# Mutating a nanobody against a phosphohistidine phosphatase

The surface this nanobody covers combines helices, strands and loops, with exposed hydrophobic side chains lying among positively charged ones. It belongs to a phosphohistidine phosphatase from Planctomycetota, possibly one domain of a larger protein. All structures and binding changes here come from computer prediction, and none are measured in the lab.

Target sequence: MELFVIRHAKAADRDPEQWPDDSLRPLTREGAREFERVARRVGKWRPGVDMVLSSGWLRAWDTARILQAHAGWPKPARTKLLEGSDAGSVAAIAAFIAEQPVVARIAIVGHEPVLGHLVSALVSSNSGLRLDLRKGSVAWLRGAPGAMELCGLLVPAMLRTR

Starting nanobody: QVQLVESGGGVVQAGGSLRLSCAASGSIFSLDMAAWYRQAPGNVRRLVAAIFAETGTTNYEDSVRGRFTISRDNAENTVSLQMNSLKPEDTAIYYCNVLYEPSRSGPVTSSWGQGTQVTVSS

Residues are numbered sequentially along each chain, not by an antibody scheme. At the start, binder D32 in CDR1 forms a salt bridge with target R41, and binder F52 in CDR2 lies against target R41, M158 and L159. From CDR3, binder L99 and V108 rest on target W45.

Each step makes one mutation in the baseline, the best design up to that point.

## Step 1: L99I

Should you prioritize L99I when choosing which binders to make?

Result: Yes. Predicted binding rises greatly, and L99I enters the baseline.

In CDR3, leucine touches target W45, while isoleucine reaches both W45 and W140. The pose also shifts: binder A50 meets target M158, and binder N59 hydrogen-bonds to that residue's backbone, although binder R65 nears the like-charged target R160. Isoleucine branches closer to the backbone than leucine, and this shape may let the whole nanobody settle better.

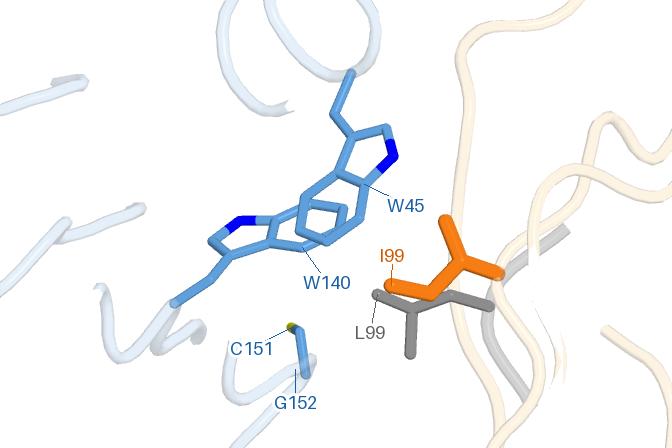
L99I beside target W45, W140, C151 and G152, with the old side chain gray, the new one orange and target residues blue. The close-ups each come from a single predicted structure, whose polar contacts are dashed; the discussion ignores those that don't recur across predictions.

## Step 2: T109R

How would you characterise the effect of T109R on binding?

Result: Strongly unfavourable. Predicted binding suffers badly, so the baseline stands.

The CDR3 threonine hydrogen-bonds to target R142. Arginine gives up that bond and places a positive charge beside another, so repulsion is the likely cause.

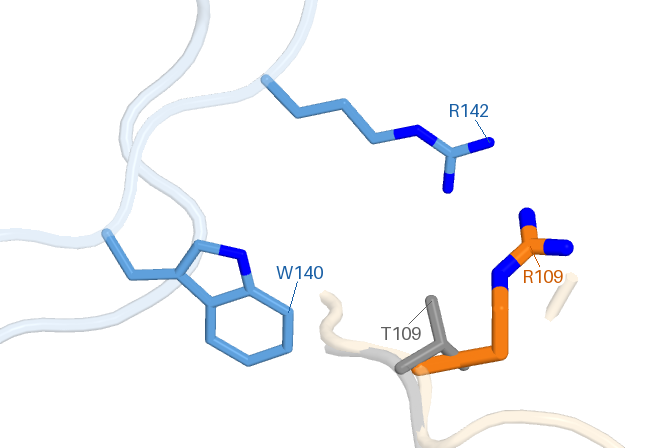
T109R with target W140 and R142.

## Step 3: V108I

Is V108I likely to strengthen binding?

Result: Yes. Predicted binding improves, and V108I is carried forward.

This CDR3 valine rests on target W45 and makes a backbone hydrogen bond to target R46. Isoleucine keeps both and also reaches target K44. Its extra carbon plausibly gives a fuller hydrophobic fit, though the K44 contact does not persist in later baselines.

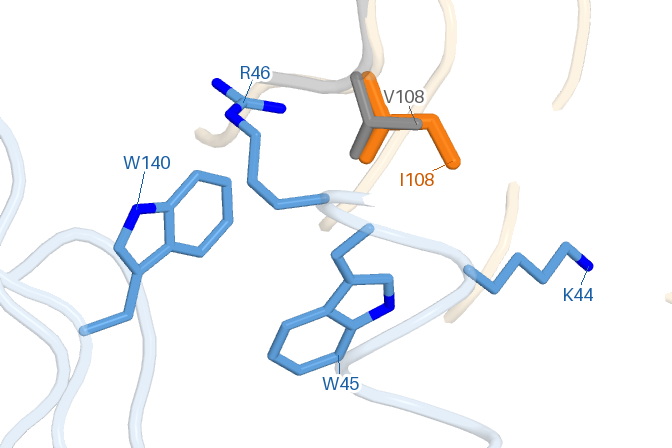
V108I with target K44, W45, R46 and W140.

## Step 4: T109D

Does T109D deserve priority?

Result: Yes. Modelled binding rises, and the baseline becomes L99I+V108I+T109D.

Going into this step, the threonine only grazes target W140 and R142. Aspartate forms a salt bridge with R142, and opposite charges probably explain the gain, mirroring step 2. Binder I99 loses touch with W140 at the same time, so that contact appears dispensable.

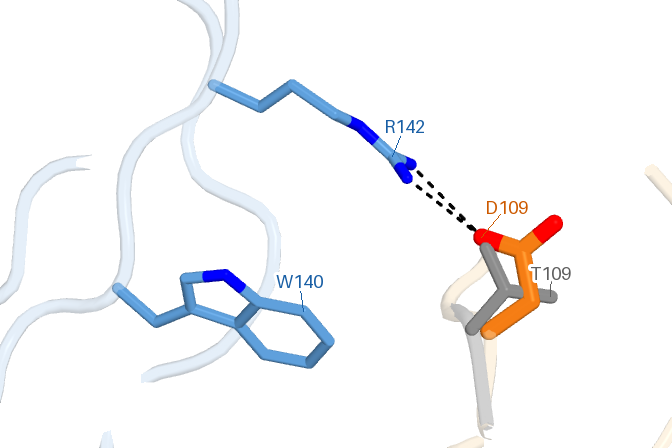
T109D with target W140 and R142.

## Step 5: N59I

What does N59I do to binding?

Result: It is unfavourable. Predicted binding suffers, and asparagine stays.

In CDR2, N59 lies against target M158 and hydrogen-bonds to the backbone of M158 and R160. Isoleucine keeps the packing but has no polar group for those bonds, a likely reason for the decline. Binder L47 also parts from target V155, and binder A50 from M158.

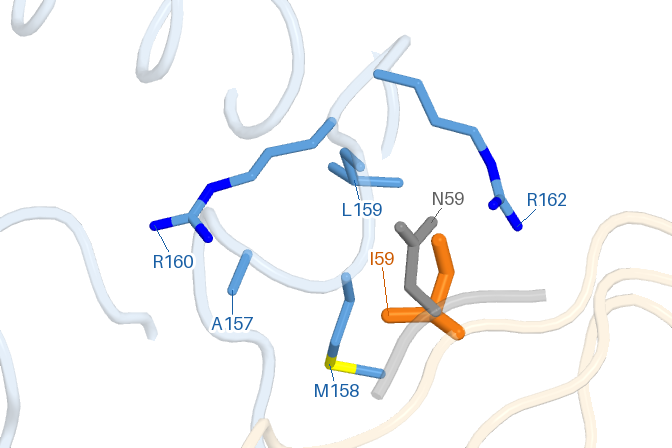
N59I with target A157, M158, L159, R160 and R162.

## Step 6: D109L

Would you expect D109L to strengthen binding?

Result: No. It is predicted to weaken binding and is set aside.

Leucine removes the salt bridge to target R142 and finds no lasting contact in its place. It is close to aspartate in size and shape, which suggests that the charge is what counts.

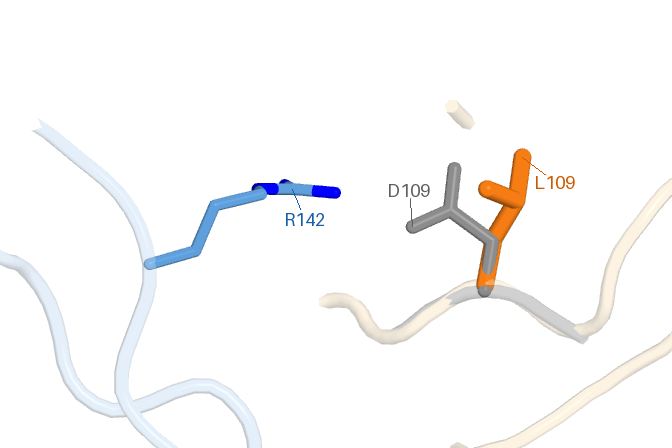
D109L with target R142.

## Step 7: F52L

Should F52L move up your list of binders to make?

Result: There is no particular reason. Predicted binding is about the same, and the baseline keeps F52.

The CDR2 phenylalanine spans target R41, M158 and L159, whereas leucine touches only L159. Other contacts appear and may compensate: binder M33 with target L154, binder N59 with target A157, and binder W112 with target C151.

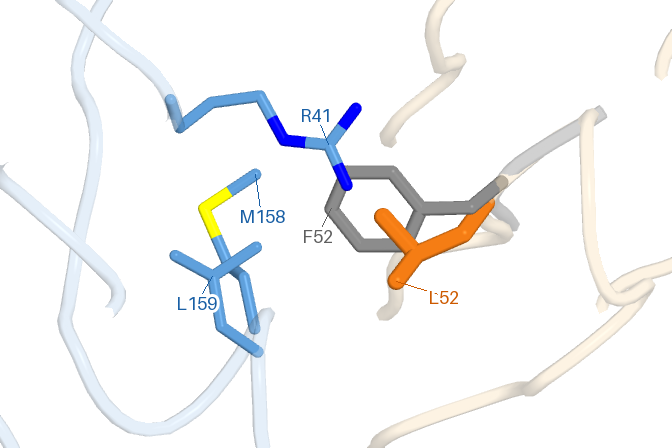
F52L with target R41, M158 and L159.

## Step 8: N59E

How does N59E affect binding?

Result: Unfavourably. Computed binding falls, so the baseline is unchanged.

Glutamate still lies against target M158 and gains a salt bridge with target R162, but the hydrogen bonds to the M158 and R160 backbone disappear. Like isoleucine, it lacks asparagine's amide, which can both donate and accept hydrogen bonds. The salt bridge seems a poor trade for them.

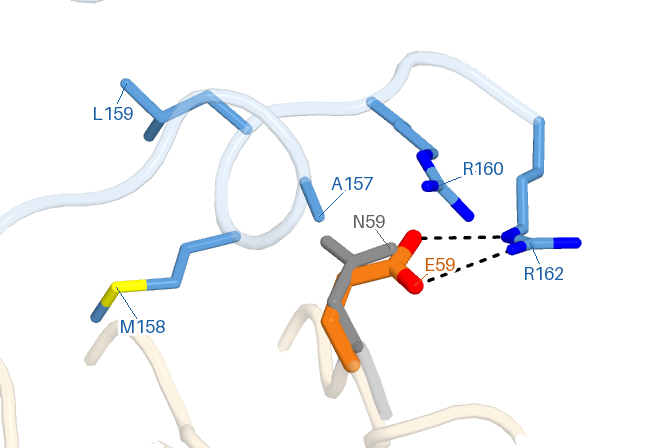
N59E with target A157, M158, L159, R160 and R162.

## Step 9: F52Y

Is F52Y likely to tighten binding?

Result: No. Predicted binding is far weaker, and the mutation is dropped.

Tyrosine keeps the ring's contacts with target R41, M158 and L159 and adds a hydrogen bond to R41. Binder E54 gains a salt bridge with R41, and binder M33 meets target L154. However, binder L47 leaves target V155, and binder N59 loses its bond to the target R160 backbone. Accommodating the hydroxyl may disturb these neighbours, but the contacts do not fully explain so large a fall.

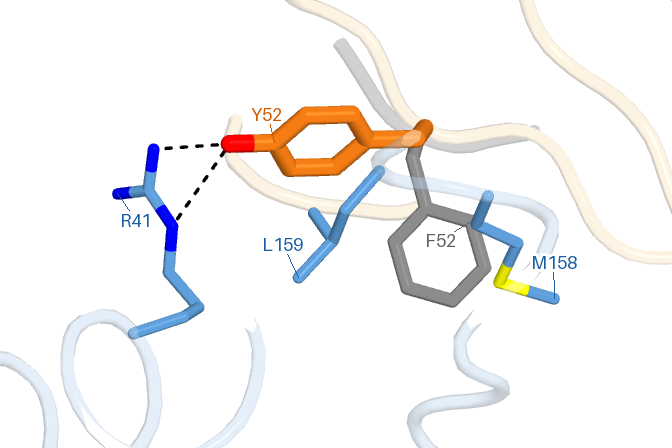
F52Y with target R41, M158 and L159, the old binder laid onto the new pose.

## Step 10: I99F

Should you prioritize I99F?

Result: No, deprioritize it. Predicted binding falls, and isoleucine remains.

Phenylalanine still touches target W45 and adds G152, while binder N97 and W112 gain contacts along target C151 to L153. Meanwhile, binder D32 loses its salt bridge to target K44 and its hydrogen bond to W45, and binder F52 leaves target M158. The bulky ring seems to favor one part of the interface at another's expense.

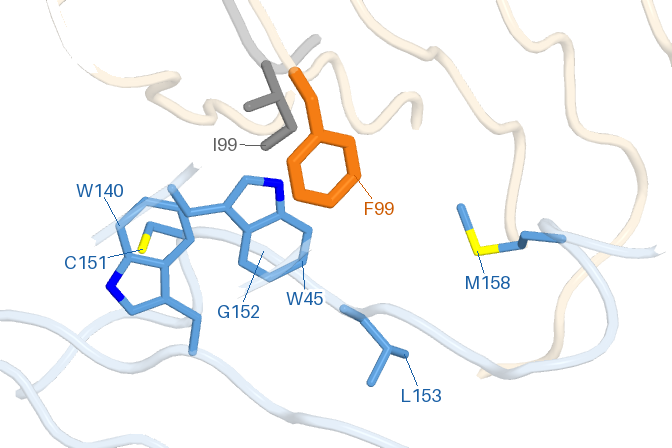
I99F with target W45, W140, C151, G152, L153 and M158.

## Step 11: F52I

How would you describe the effect of F52I?

Result: Neutral. Modelled binding is essentially unaltered, and the baseline stands.

Like leucine, isoleucine keeps target L159 and lets go of R41 and M158, while binder M33 picks up target L154 and binder N59 picks up target A157. Position 52 apparently accepts several nonpolar shapes and needs no aromatic ring.

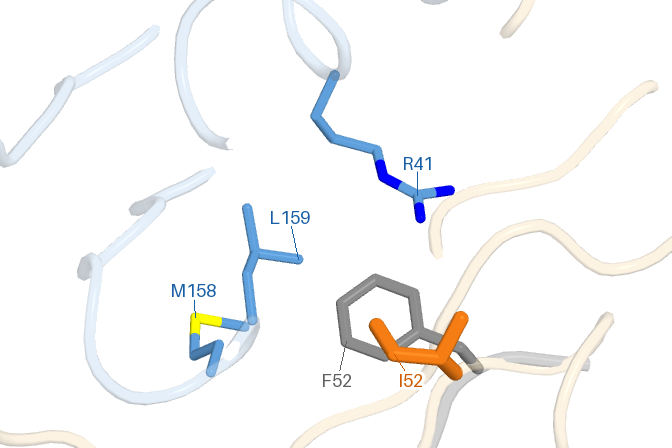
F52I with target R41, M158 and L159.

## Step 12: E54R

Is E54R likely to improve binding?

Result: No, it is predicted to be about neutral and is not adopted.

This CDR2 glutamate only brushes target K44, and arginine makes no consistent contact. Reversing the charge probably matters little because neither side chain really engages the target.

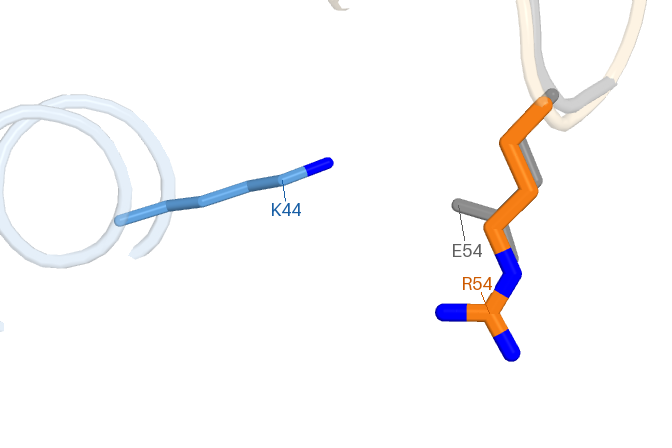
E54R with target K44.

## Step 13: D32A

Is D32A one to make first?

Result: No. Predicted binding falls, so aspartate is retained.

From CDR1, D32 forms salt bridges with target R41 and K44, lies against K44 and hydrogen-bonds to target W45. Alanine leaves only a glancing contact with W45. Unlike binder E54, this acid sits within a polar network, and losing that network likely accounts for the drop.

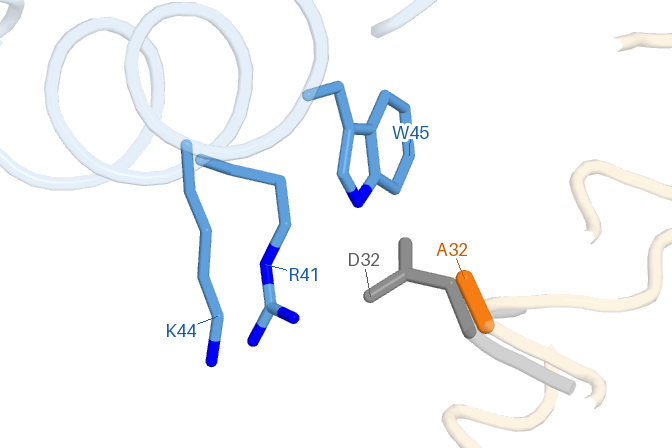
D32A with target R41, K44 and W45.

## Step 14: A50G

What effect do you expect from A50G?

Result: A strongly unfavourable one. Predicted binding drops sharply, and A50 stays.

The methyl group of this CDR2 alanine sits against target M158, which glycine hardly reaches. Binder F52 also loses M158 and binder N59 loses its bond to the target R160 backbone, though binder D32 gains packing against target R41. Glycine probably leaves a gap and a more flexible backbone, loosening the arrangement around M158.

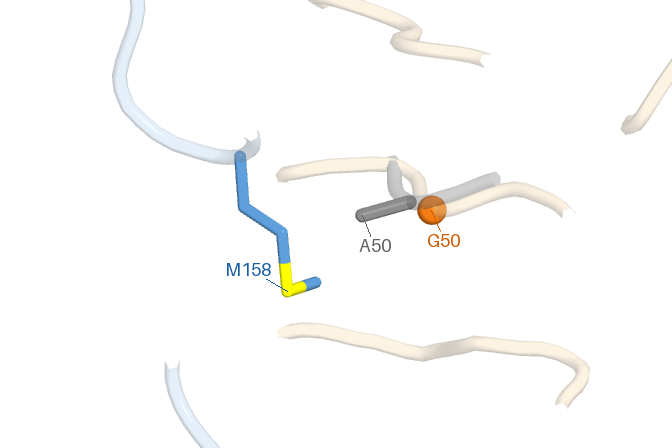
A50G with target M158.

## Step 15: I108E

Is I108E likely to strengthen binding?

Result: No. The prediction is weaker binding, so the baseline holds.

Glutamate loses both the packing against target W45 and the backbone bond to target R46, with nothing stable replacing them. Elsewhere, binder I99 regains target W140 and binder E101 pairs with target K44, but binder D109 approaches the like-charged target E2. A charged group seems ill suited to lying on the tryptophan.

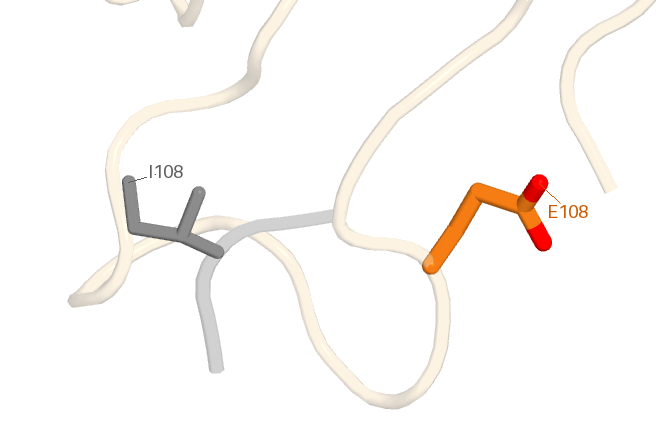
I108E with the old binder laid onto the new pose and no target residue close enough to draw.

## Step 16: I108T

Should I108T take priority?

Result: Not particularly. Predicted binding hardly changes, and the baseline keeps isoleucine.

Threonine preserves the contact with target W45 and the backbone bond to target R46, and binder Y60 gains a backbone bond to target R160. Threonine is uncharged and branches like isoleucine, which may be why it holds its place where glutamate does not. Hydrophobic bulk alone therefore seems not to govern this position.

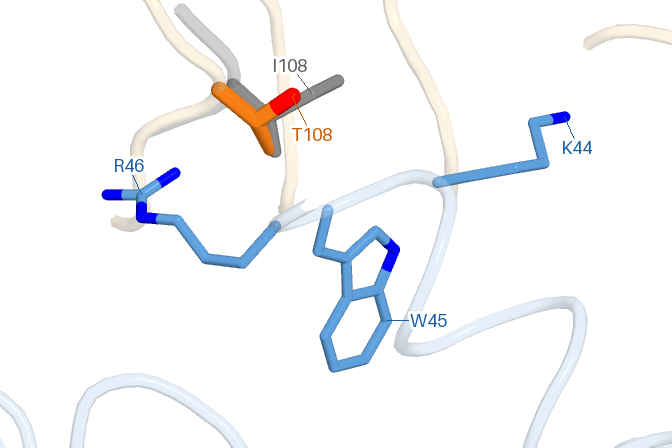
I108T with target K44, W45 and R46.

## Step 17: P107E

How would you characterise the effect of P107E?

Result: Neutral. Computed binding stays about level, and the mutation is not kept.

The CDR3 proline just skims target R46, while glutamate forms a salt bridge with target R105. An exposed salt bridge competes with water, and removing proline can loosen a loop. Either could explain the lack of gain.

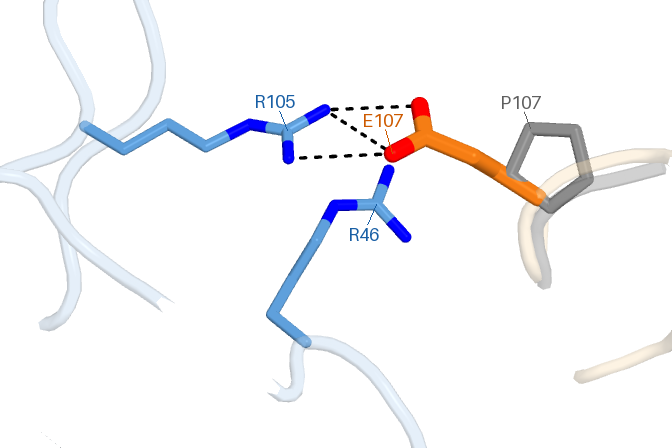
P107E with target R46 and R105.

## Step 18: M33L

Would M33L be expected to strengthen binding?

Result: No, predicted binding is much the same, so methionine stays.

In CDR1, M33 touches both target W45 and M158. The shorter leucine keeps only M158. That may be enough, since binder I99 and I108 already cover W45.

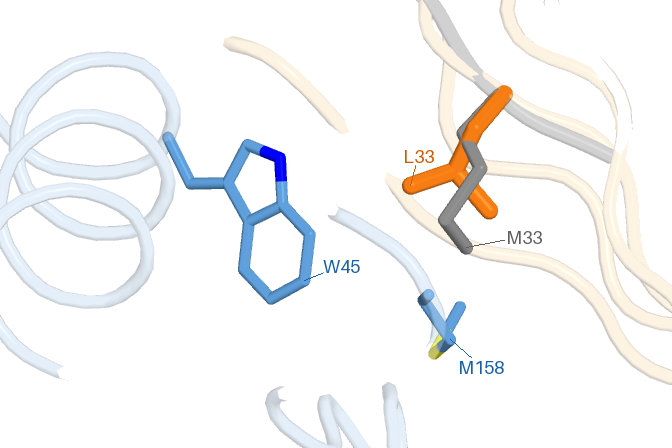
M33L with target W45 and M158.

## The resulting design

The best design overall is L99I+V108I+T109D. Its modelled interface is confident, and its predicted binding is far better than that of the starting nanobody.

Final sequence: QVQLVESGGGVVQAGGSLRLSCAASGSIFSLDMAAWYRQAPGNVRRLVAAIFAETGTTNYEDSVRGRFTISRDNAENTVSLQMNSLKPEDTAIYYCNVIYEPSRSGPIDSSWGQGTQVTVSS

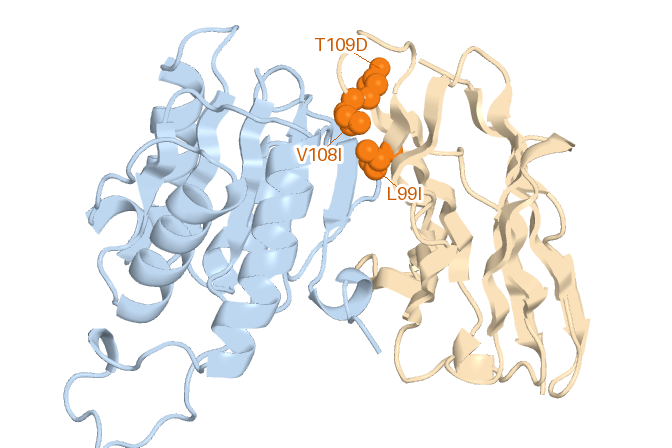
The whole final complex, with the target pale blue, the binder pale orange and side chains that differ from the start as orange spheres.

## What this target wants from a binder

The predictions favor close packing around target W45 and M158. Against W45, they prefer isoleucine to leucine or phenylalanine at binder 99, and an uncharged, branched residue, isoleucine or threonine, at binder 108. Around M158, they favor alanine at binder 50 and asparagine at 59, which bonds to the target backbone. Binder 52 does best with a nonpolar side chain, whether phenylalanine, leucine or isoleucine, and binder 33 accepts methionine or leucine.

They also favor well-placed acids: binder D32 facing target R41 and K44, and binder D109 facing target R142. Changing the charge at binder 54 or 107 makes little predicted difference.

The modelled interface also rests on binder residues that these steps leave untested. Y37, N97, S110 and W112 hydrogen-bond to the target backbone between L150 and L153, while binder R46 and D62 form salt bridges with target D132 and R160, respectively.

The predictions argue most strongly against arginine at binder 109, tyrosine at 52 and glycine at 50. They also disfavor removing either key aspartate, or accepting glutamate at binder 59 or 108 at the cost of hydrogen bonds involving the backbone.